# Varying a nanobody against a molybdopterin synthase subunit

The target is the sulfur carrier subunit of molybdopterin synthase from Thermoproteaceae.

Target sequence: MPRVKLAGVLVALAGGRDEVVLEGATVKEILSALSSISPKLYKRVVGEDGRPRADIYIAVNDVDIRLLSGLNTPVKKDDVVLLLAYIHPG

The binder is a 117-residue nanobody, starting as: QLQLVESGGGLVQAGGSMRLSCAASGFTSILSMGWHRQAPGKQRELVAKILFGEPTYDDSVKGRFTISRDNTKNTVYLQMNSLKVEDTAVYYCAATVMEYGDINAYWGQGTQVTVSS

Modelled complex:
């Protein structure tokens, strides 16, 4: 199963864990699985419209998914997914 | 207009050095800049990036390549030392930016680096 690394404020919402293992074949499926770790973690990452919040940086193997296929980016069992919340300027 | 423009590529002898530049224009807040490369017949792969000021390197280039960023020019550099034939590829600049509260990402056009034996 892919490793999901958390950074910044997301670590606290995962009970202090900076890495979890989640099932999912795409980024969208990985994000959906965050609720199994913590409802607060899921809500901080995924907005009420079901999309990632605008301030969430998401990478697969250190490549921003926006440079790939976005939420449809494939995730393999040896891949590393990074989630980081960026605090907005202004 | 939002643009990433790479420069500095070309032909270099194995063991040599080369410096790539990528200038970003039209962006308001750049969160990450970095370099990827694509060798013939291979997928595009990360070489190095700076994300929130922290550099990350692919293992194949650690100790040989150095990424740096000049925030006053919105320019990222890749200093490539001890070049090997297997470093031959098209090198693409990439940036992740914050635009009016949203994170977006962009590719440059690429620059060819050829390392001869």

The target's site combines strand residues Tyr57 and Leu84, helical Arg66 and Leu67, and loops bearing Ala54, Asp62 and Tyr86. Numbering runs sequentially along each chain, without an antibody scheme. Every structure and binding outcome here is a computed prediction, not a measurement. Each mutant is built on and compared with the parent sequence, the best design so far.

## L51W+A105V

Binder Leu51, in CDR2, rests against target Tyr57, while Ala105, in CDR3, meets target Arg66 and Leu67. Engineered into the parent sequence, L51W+A105V greatly loosens predicted binding. No reliable pose emerges. Either larger side chain could crowd the interface.

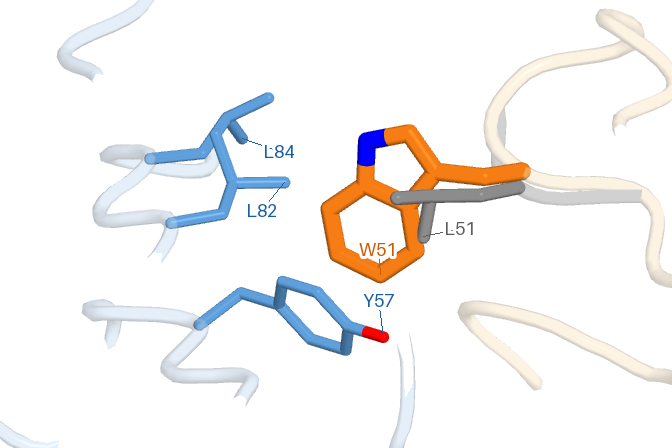
L51W overlaid on the parent pose, with the old side chain gray, the new orange, and target Tyr57, Leu82 and Leu84 blue. Only one of the repeated predictions is pictured each time, with dashes for its possible hydrogen bonds; the discussion ignores those that don't recur across predictions.

## G101E+D102P

In CDR3, Gly101 grazes target Ala54 and Asp102 lies against it. The predicted affinity conferred by G101E+D102P trails that of the parent sequence. The binder's placement is uncertain. Losing glycine and adding proline both restrict a backbone, which may distort this loop.

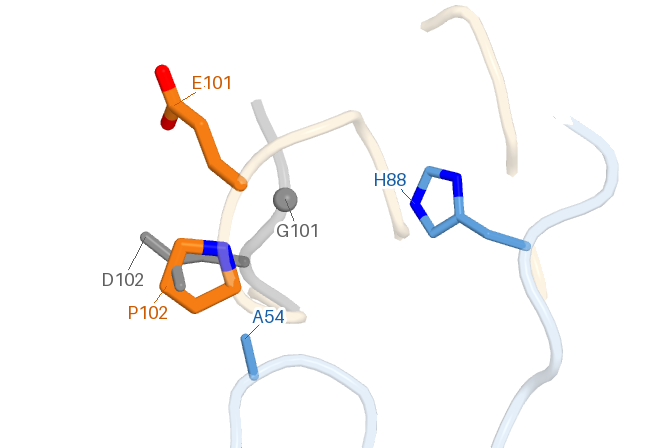
G101E+D102P with target Ala54 and His88.

## L31Y

Leu31, in CDR1, contacts target Tyr86. Here is the prediction for L31Y: binding is down. No dependable contacts can be read, but tyrosine may be too bulky beside the target's ring.

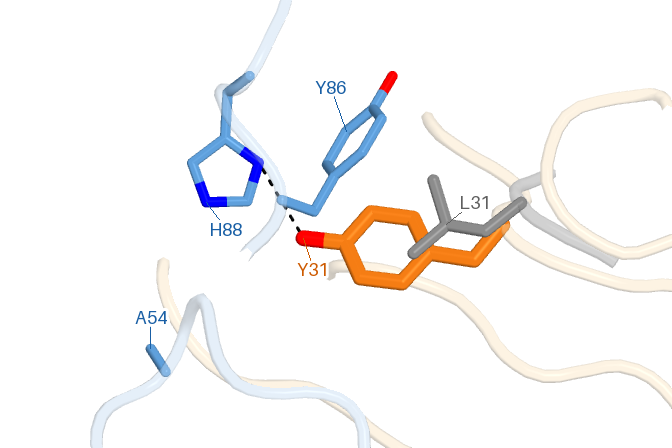
L31Y with target Ala54, Tyr86 and His88.

## G101P

Binder Gly101 only brushes target Ala54. Should the binder carry G101P, its affinity is expected to fall sharply. The model settles on no clear pose. With so little contact to lose, the likelier cause is a loop shape that proline cannot adopt.

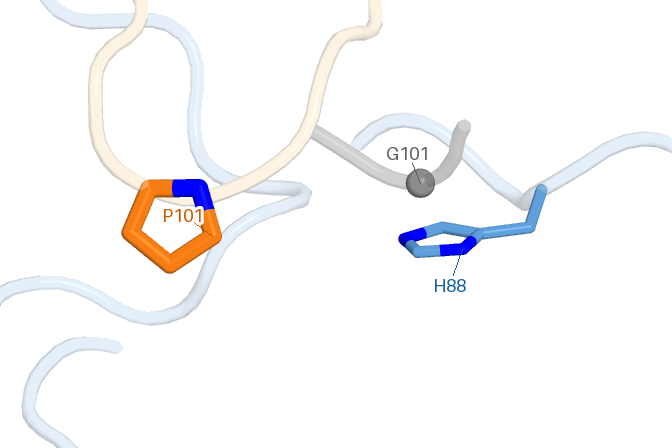
G101P overlaid on the parent pose, with target His88.

## I103V

Ile103, in CDR3, nestles among target Asp55, Ile56, Tyr57 and Arg66, and its backbone hydrogen-bonds to that arginine. If I103V is engineered into this binder, the target is predicted to find it a far looser partner. The pose is unresolved. Valine, one carbon smaller, may underfill this hollow.

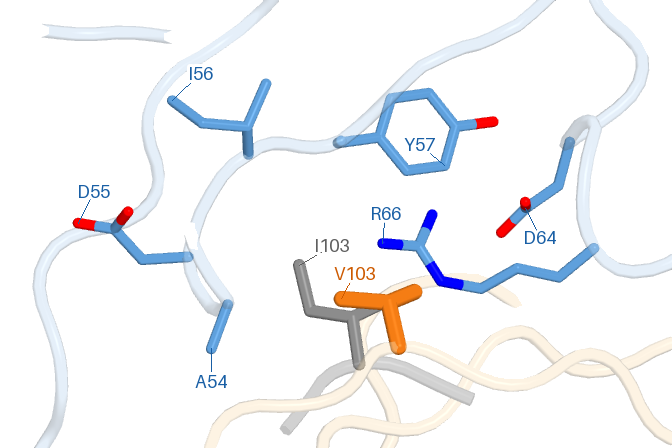
I103V overlaid on the parent pose, with target Asp55, Ile56, Tyr57 and Arg66.

## A94G+A105L

Binder Ala94, at the base of CDR3, touches target Leu67, as does binder Ala105, which also meets target Arg66. With A94G+A105L, the modelled binder appears to bind much less tightly. No trustworthy pose results. Glycine might destabilize the loop's base, or leucine might crowd the target's helix.

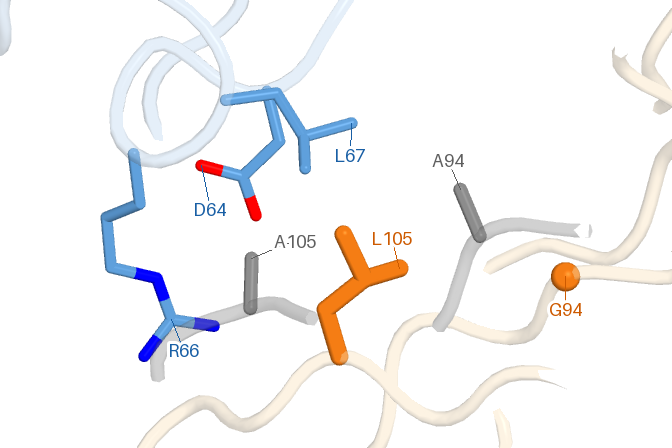
A94G+A105L with target Asp64, Arg66 and Leu67.

## I103Q

Binder Ile103 presents a hydrocarbon side chain to the hollow by target Tyr57 and Arg66. Engineered into the parent sequence, the I103Q mutation roughly preserves predicted binding, and is not kept.

Gln103 makes no steady contact, and the pose shifts. Binder Leu31 gains target Tyr57, while binder Thr96 leaves that ring to press on target Asp64 and Arg66. This rearrangement may offset the loss, so similar outcomes need not mean similar interfaces.

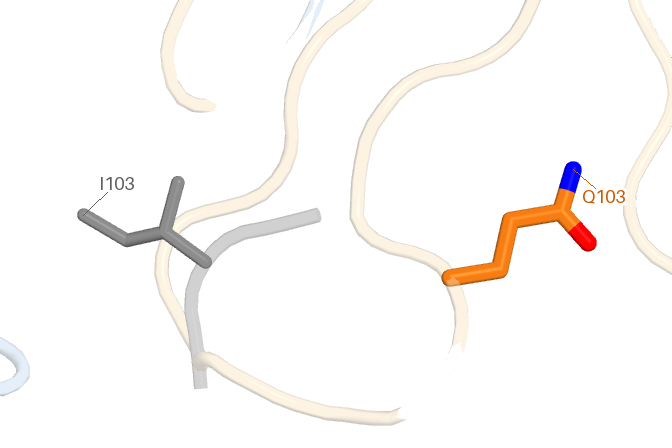
I103Q, with the parent binder overlaid on the new pose and no target residue near enough to draw.

## S29R+K49A

Ser29, in CDR1, skims target Tyr86. Lys49, in CDR2, forms a salt bridge with target Asp62 and hydrogen-bonds to its backbone and to target Tyr57. The computed call for S29R+K49A is that binding is far down. The binder cannot be placed reliably. Losing the charge pair is a plausible cause, though the added arginine may contribute.

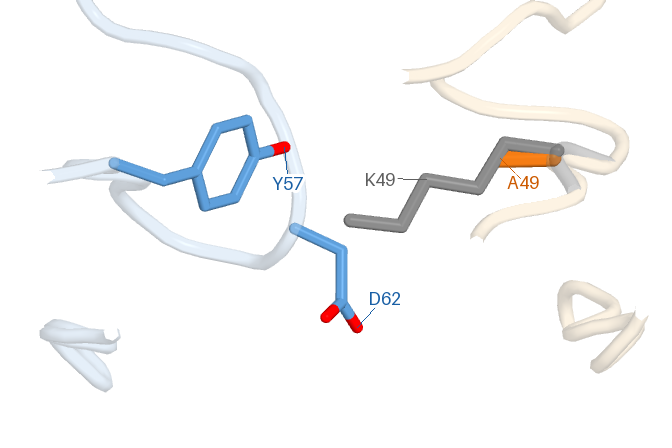
K49A overlaid on the parent pose, with target Tyr57 and Asp62.

## A94L

Binder Ala94 has just a methyl side chain beside target Leu67. Should the binder carry A94L, its predicted affinity drops steeply. No convincing complex emerges, perhaps because leucine has no room here.

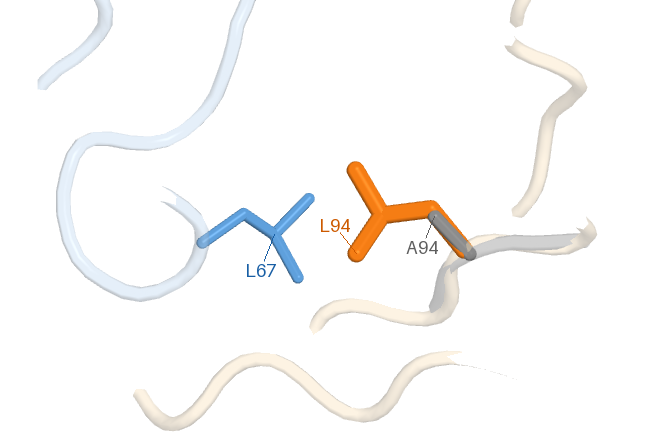
A94L overlaid on the parent pose, with target Leu67.

## M98Q+I103F

In CDR3, Met98 leans on target Tyr86 and Ile103 occupies the hollow by target Tyr57. Given M98Q+I103F, the target is expected to find the binder a looser partner. The new contacts are uncertain. Glutamine may cover the tyrosine poorly, or phenylalanine's rigid ring may fit the hollow badly.

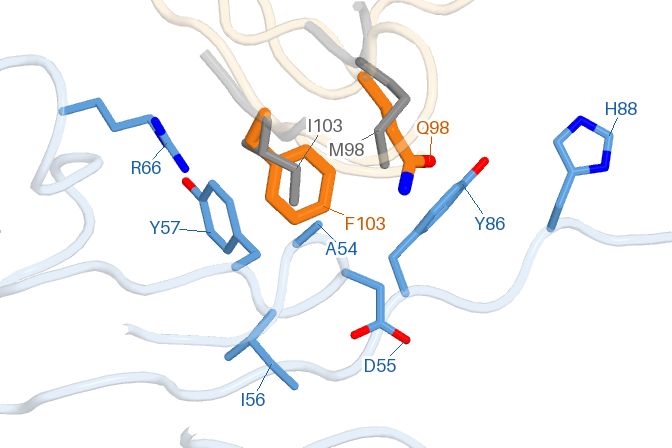
M98Q+I103F with target Asp55, Tyr57, Arg66 and Tyr86.

## S29D+I103L

Binder Ser29 scarcely reaches target Tyr86, whereas binder Ile103 engages target Asp55, Ile56, Tyr57 and Arg66. With S29D+I103L, the binder appears in the model to bind far more tightly. This becomes the parent sequence.

Binder Asp29 lies against target Tyr86 and His88 and hydrogen-bonds to both, as suits a carboxylate beside potential donors. Binder Leu103 keeps isoleucine's contacts, reaches target Tyr86 and adds a backbone-to-backbone hydrogen bond with target Ala54. Branching farther from the backbone may let leucine seat better, but this mutant cannot divide the credit.

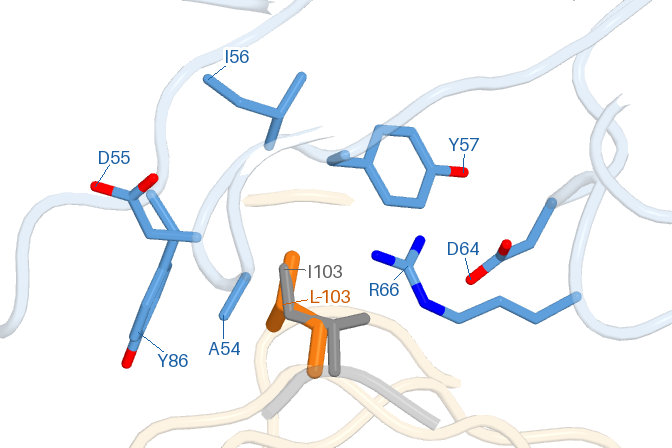
I103L with target Ala54, Tyr57, Arg66 and Tyr86.

## A94K

Binder Ala94 now only grazes target Leu67. The predicted affinity conferred by A94K falls far below that of the parent sequence. The pose is undetermined. Lysine, like leucine, is probably too large, and burying its charge would add a cost.

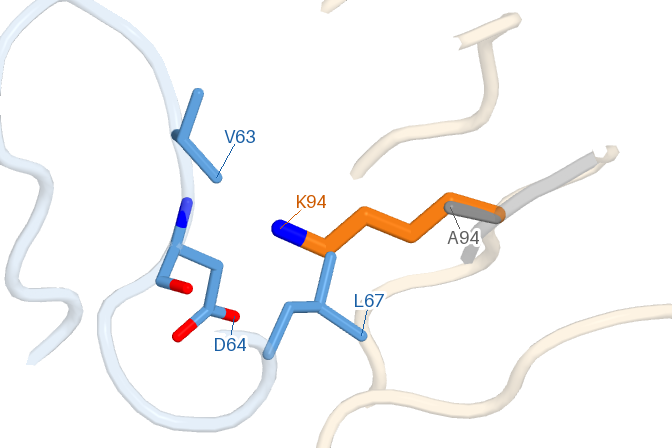
A94K overlaid on the parent pose, with target Val63, Asp64 and Leu67.

## D29G

Binder Asp29 hydrogen-bonds to target Tyr86 and His88. For D29G, the call is that predicted binding is down. Glycine holds no lasting contact, and binder Thr56 loses touch with target Asp62. This suggests that the aspartate contributes in its own right.

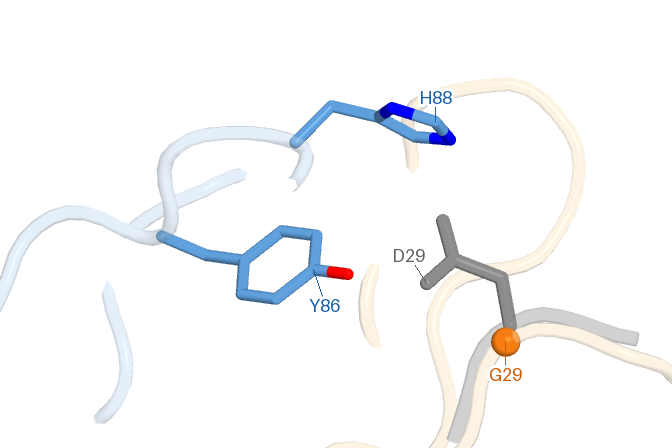
D29G with target Tyr86 and His88.

## D102S

Binder Asp102 sits against target Ala54. Should the binder carry D102S, its affinity is predicted to rise, and the mutation is carried forward. Serine only brushes that alanine, so contacts do not explain the gain. Removing negative charge near target Asp55 might ease repulsion.

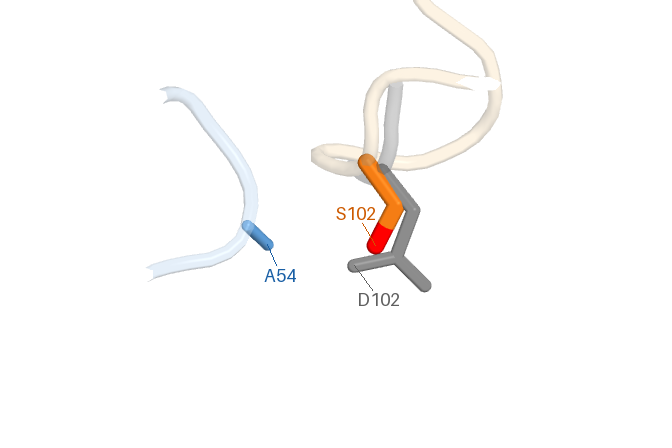
D102S with target Ala54.

## G101I+L103P

Binder Gly101 skims target Ala54 and Asp55, while binder Leu103 fills the hollow and hydrogen-bonds through its backbone to target Ala54 and Arg66. If G101I+L103P is introduced, the target is predicted to find a much looser partner. No credible pose remains. Proline lacks a backbone amide hydrogen and could break that bonding, while isoleucine may strain the loop.

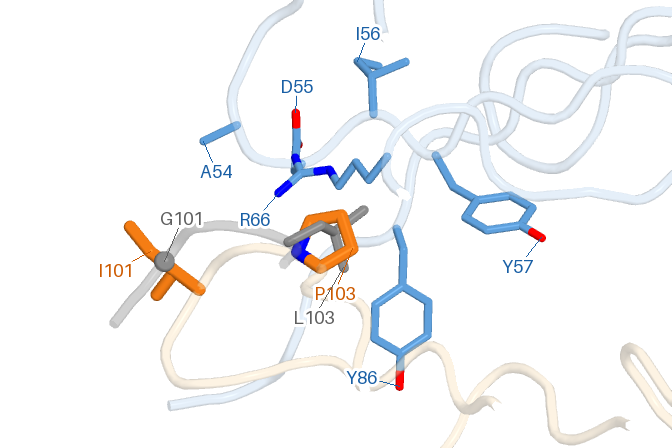
G101I+L103P with target Ala54, Asp55, Tyr57 and Arg66.

## T56R+N104I

Thr56, in CDR2, contacts target Asp62, and Asn104, in CDR3, lightly meets target Arg66. With T56R+N104I, the modelled binder appears to bind less tightly. Binder Arg56 forms a salt bridge with target Asp62, but binder Lys49 loses its own, and Ile104 stays peripheral. Swapping the aspartate's partner may be a poor trade, or isoleucine may constrain CDR3.

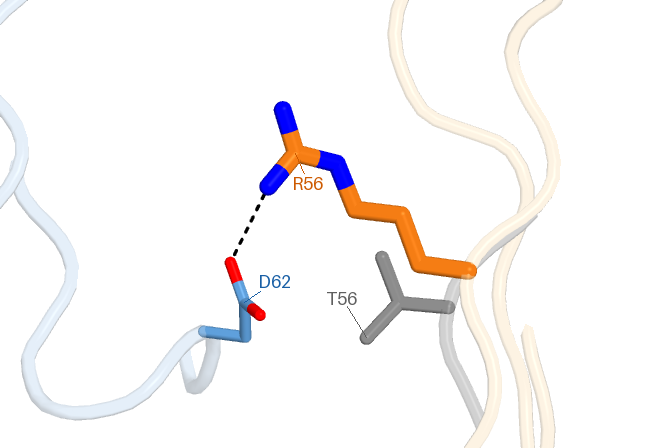
T56R with target Asp62.

## L51N+M98S

Binder Leu51 covers target Tyr57, and binder Met98 now touches target Asp55 and Tyr86. Engineered into the parent sequence, L51N+M98S weakens predicted binding. Asn51 has no stable contact and Ser98 retains only target Tyr86. Binder Phe52 and Thr56 also lose target Leu84 and Asp62, respectively. Small polar side chains probably cover this aromatic surface less well.

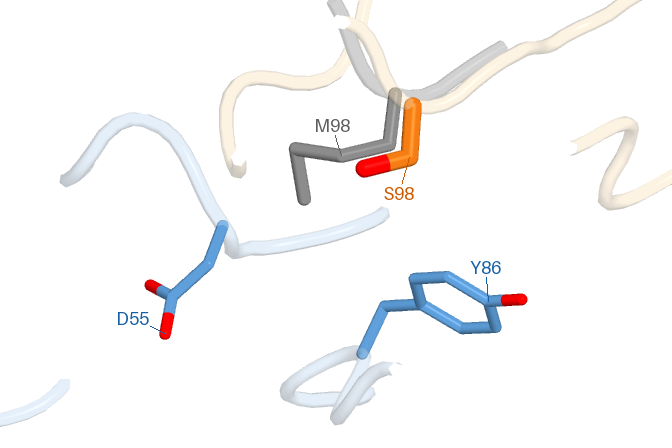
M98S with target Asp55 and Tyr86.

## F52L+N104G

Phe52, in CDR2, rests on target Leu84 and Tyr86, while binder Asn104 grazes target Arg66. The predicted affinity conferred by F52L+N104G exceeds that of the parent sequence, and both mutations are kept. The new residues touch the same partners, leaving the gain unexplained by contacts. Leucine may fit more easily, or glycine may relax the backbone beside binder Leu103.

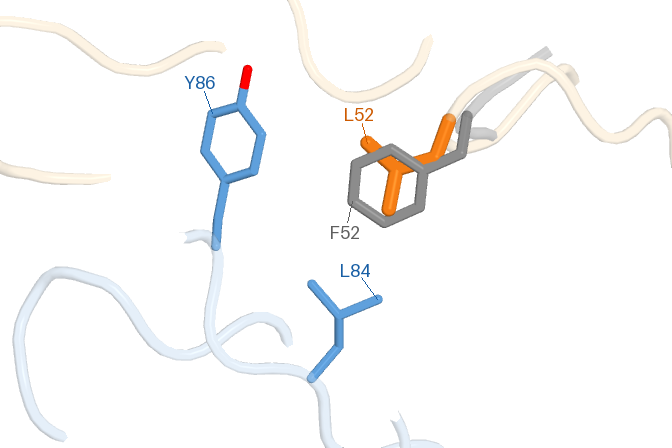
F52L with target Leu84 and Tyr86.

## L31I+M98N

Binder Leu31 now contacts target Tyr57 and Tyr86, and binder Met98 spans target Asp55 and Tyr86. Here is the prediction for L31I+M98N: binding is down. Ile31 keeps both tyrosines, but Asn98 loses target Asp55. Methionine's lost reach may be responsible, although it is never replaced alone.

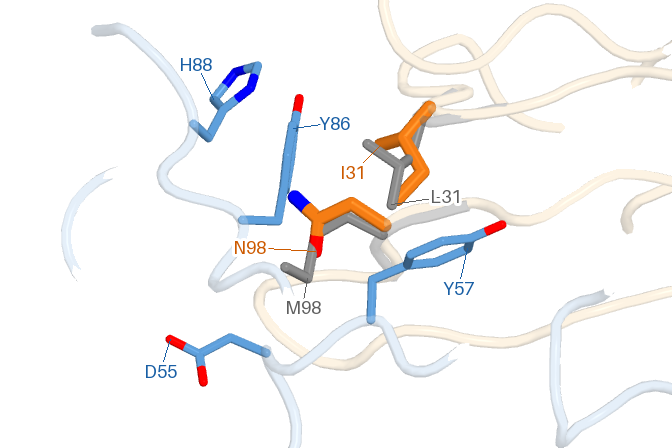
L31I+M98N with target Asp55, Tyr57, Tyr86 and His88.

## What this target wants from a binder

The best design carries S29D+F52L+D102S+I103L+N104G and is predicted to bind far better than the start, with a confidently modelled interface.

Final sequence: QLQLVESGGGLVQAGGSMRLSCAASGFTDILSMGWHRQAPGKQRELVAKILLGEPTYDDSVKGRFTISRDNTKNTVYLQMNSLKVEDTAVYYCAATVMEYGSLGAYWGQGTQVTVSS

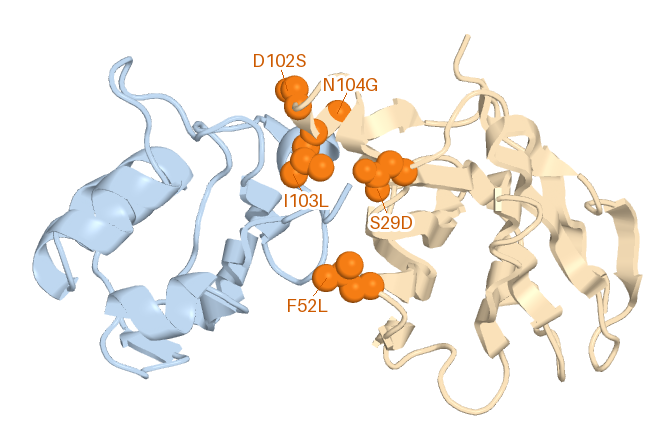
The final complex, with the target pale blue, the binder pale orange and side chains that differ from the start as orange spheres.

The predictions favor nonpolar cover for target Tyr57, Leu84 and Tyr86, supplied by binder Leu31, Leu51, Leu52 and Met98. In the neighboring hollow they favor binder Leu103, its backbone bonded to target Ala54 and Arg66. Framework His36, Leu46 and Trp107 extend the interface over target Val63 and Leu67.

The favored polar contacts join binder Asp29 to target Tyr86 and His88, binder Lys49 to target Asp62, and binder Thr96 to target Asp64. Elsewhere CDR3 fares best with small residues: alanine at 94 and 105, glycine at 101 and 104, and serine at 102.

The predictions disfavor bulk at binder position 94, tyrosine at 31, glycine at 29, proline at 101 and valine at 103. More tentatively, since the evidence comes from paired mutations, they argue against enlarging Ala105, making 51 or 98 polar, and removing Lys49 or giving it a rival for target Asp62.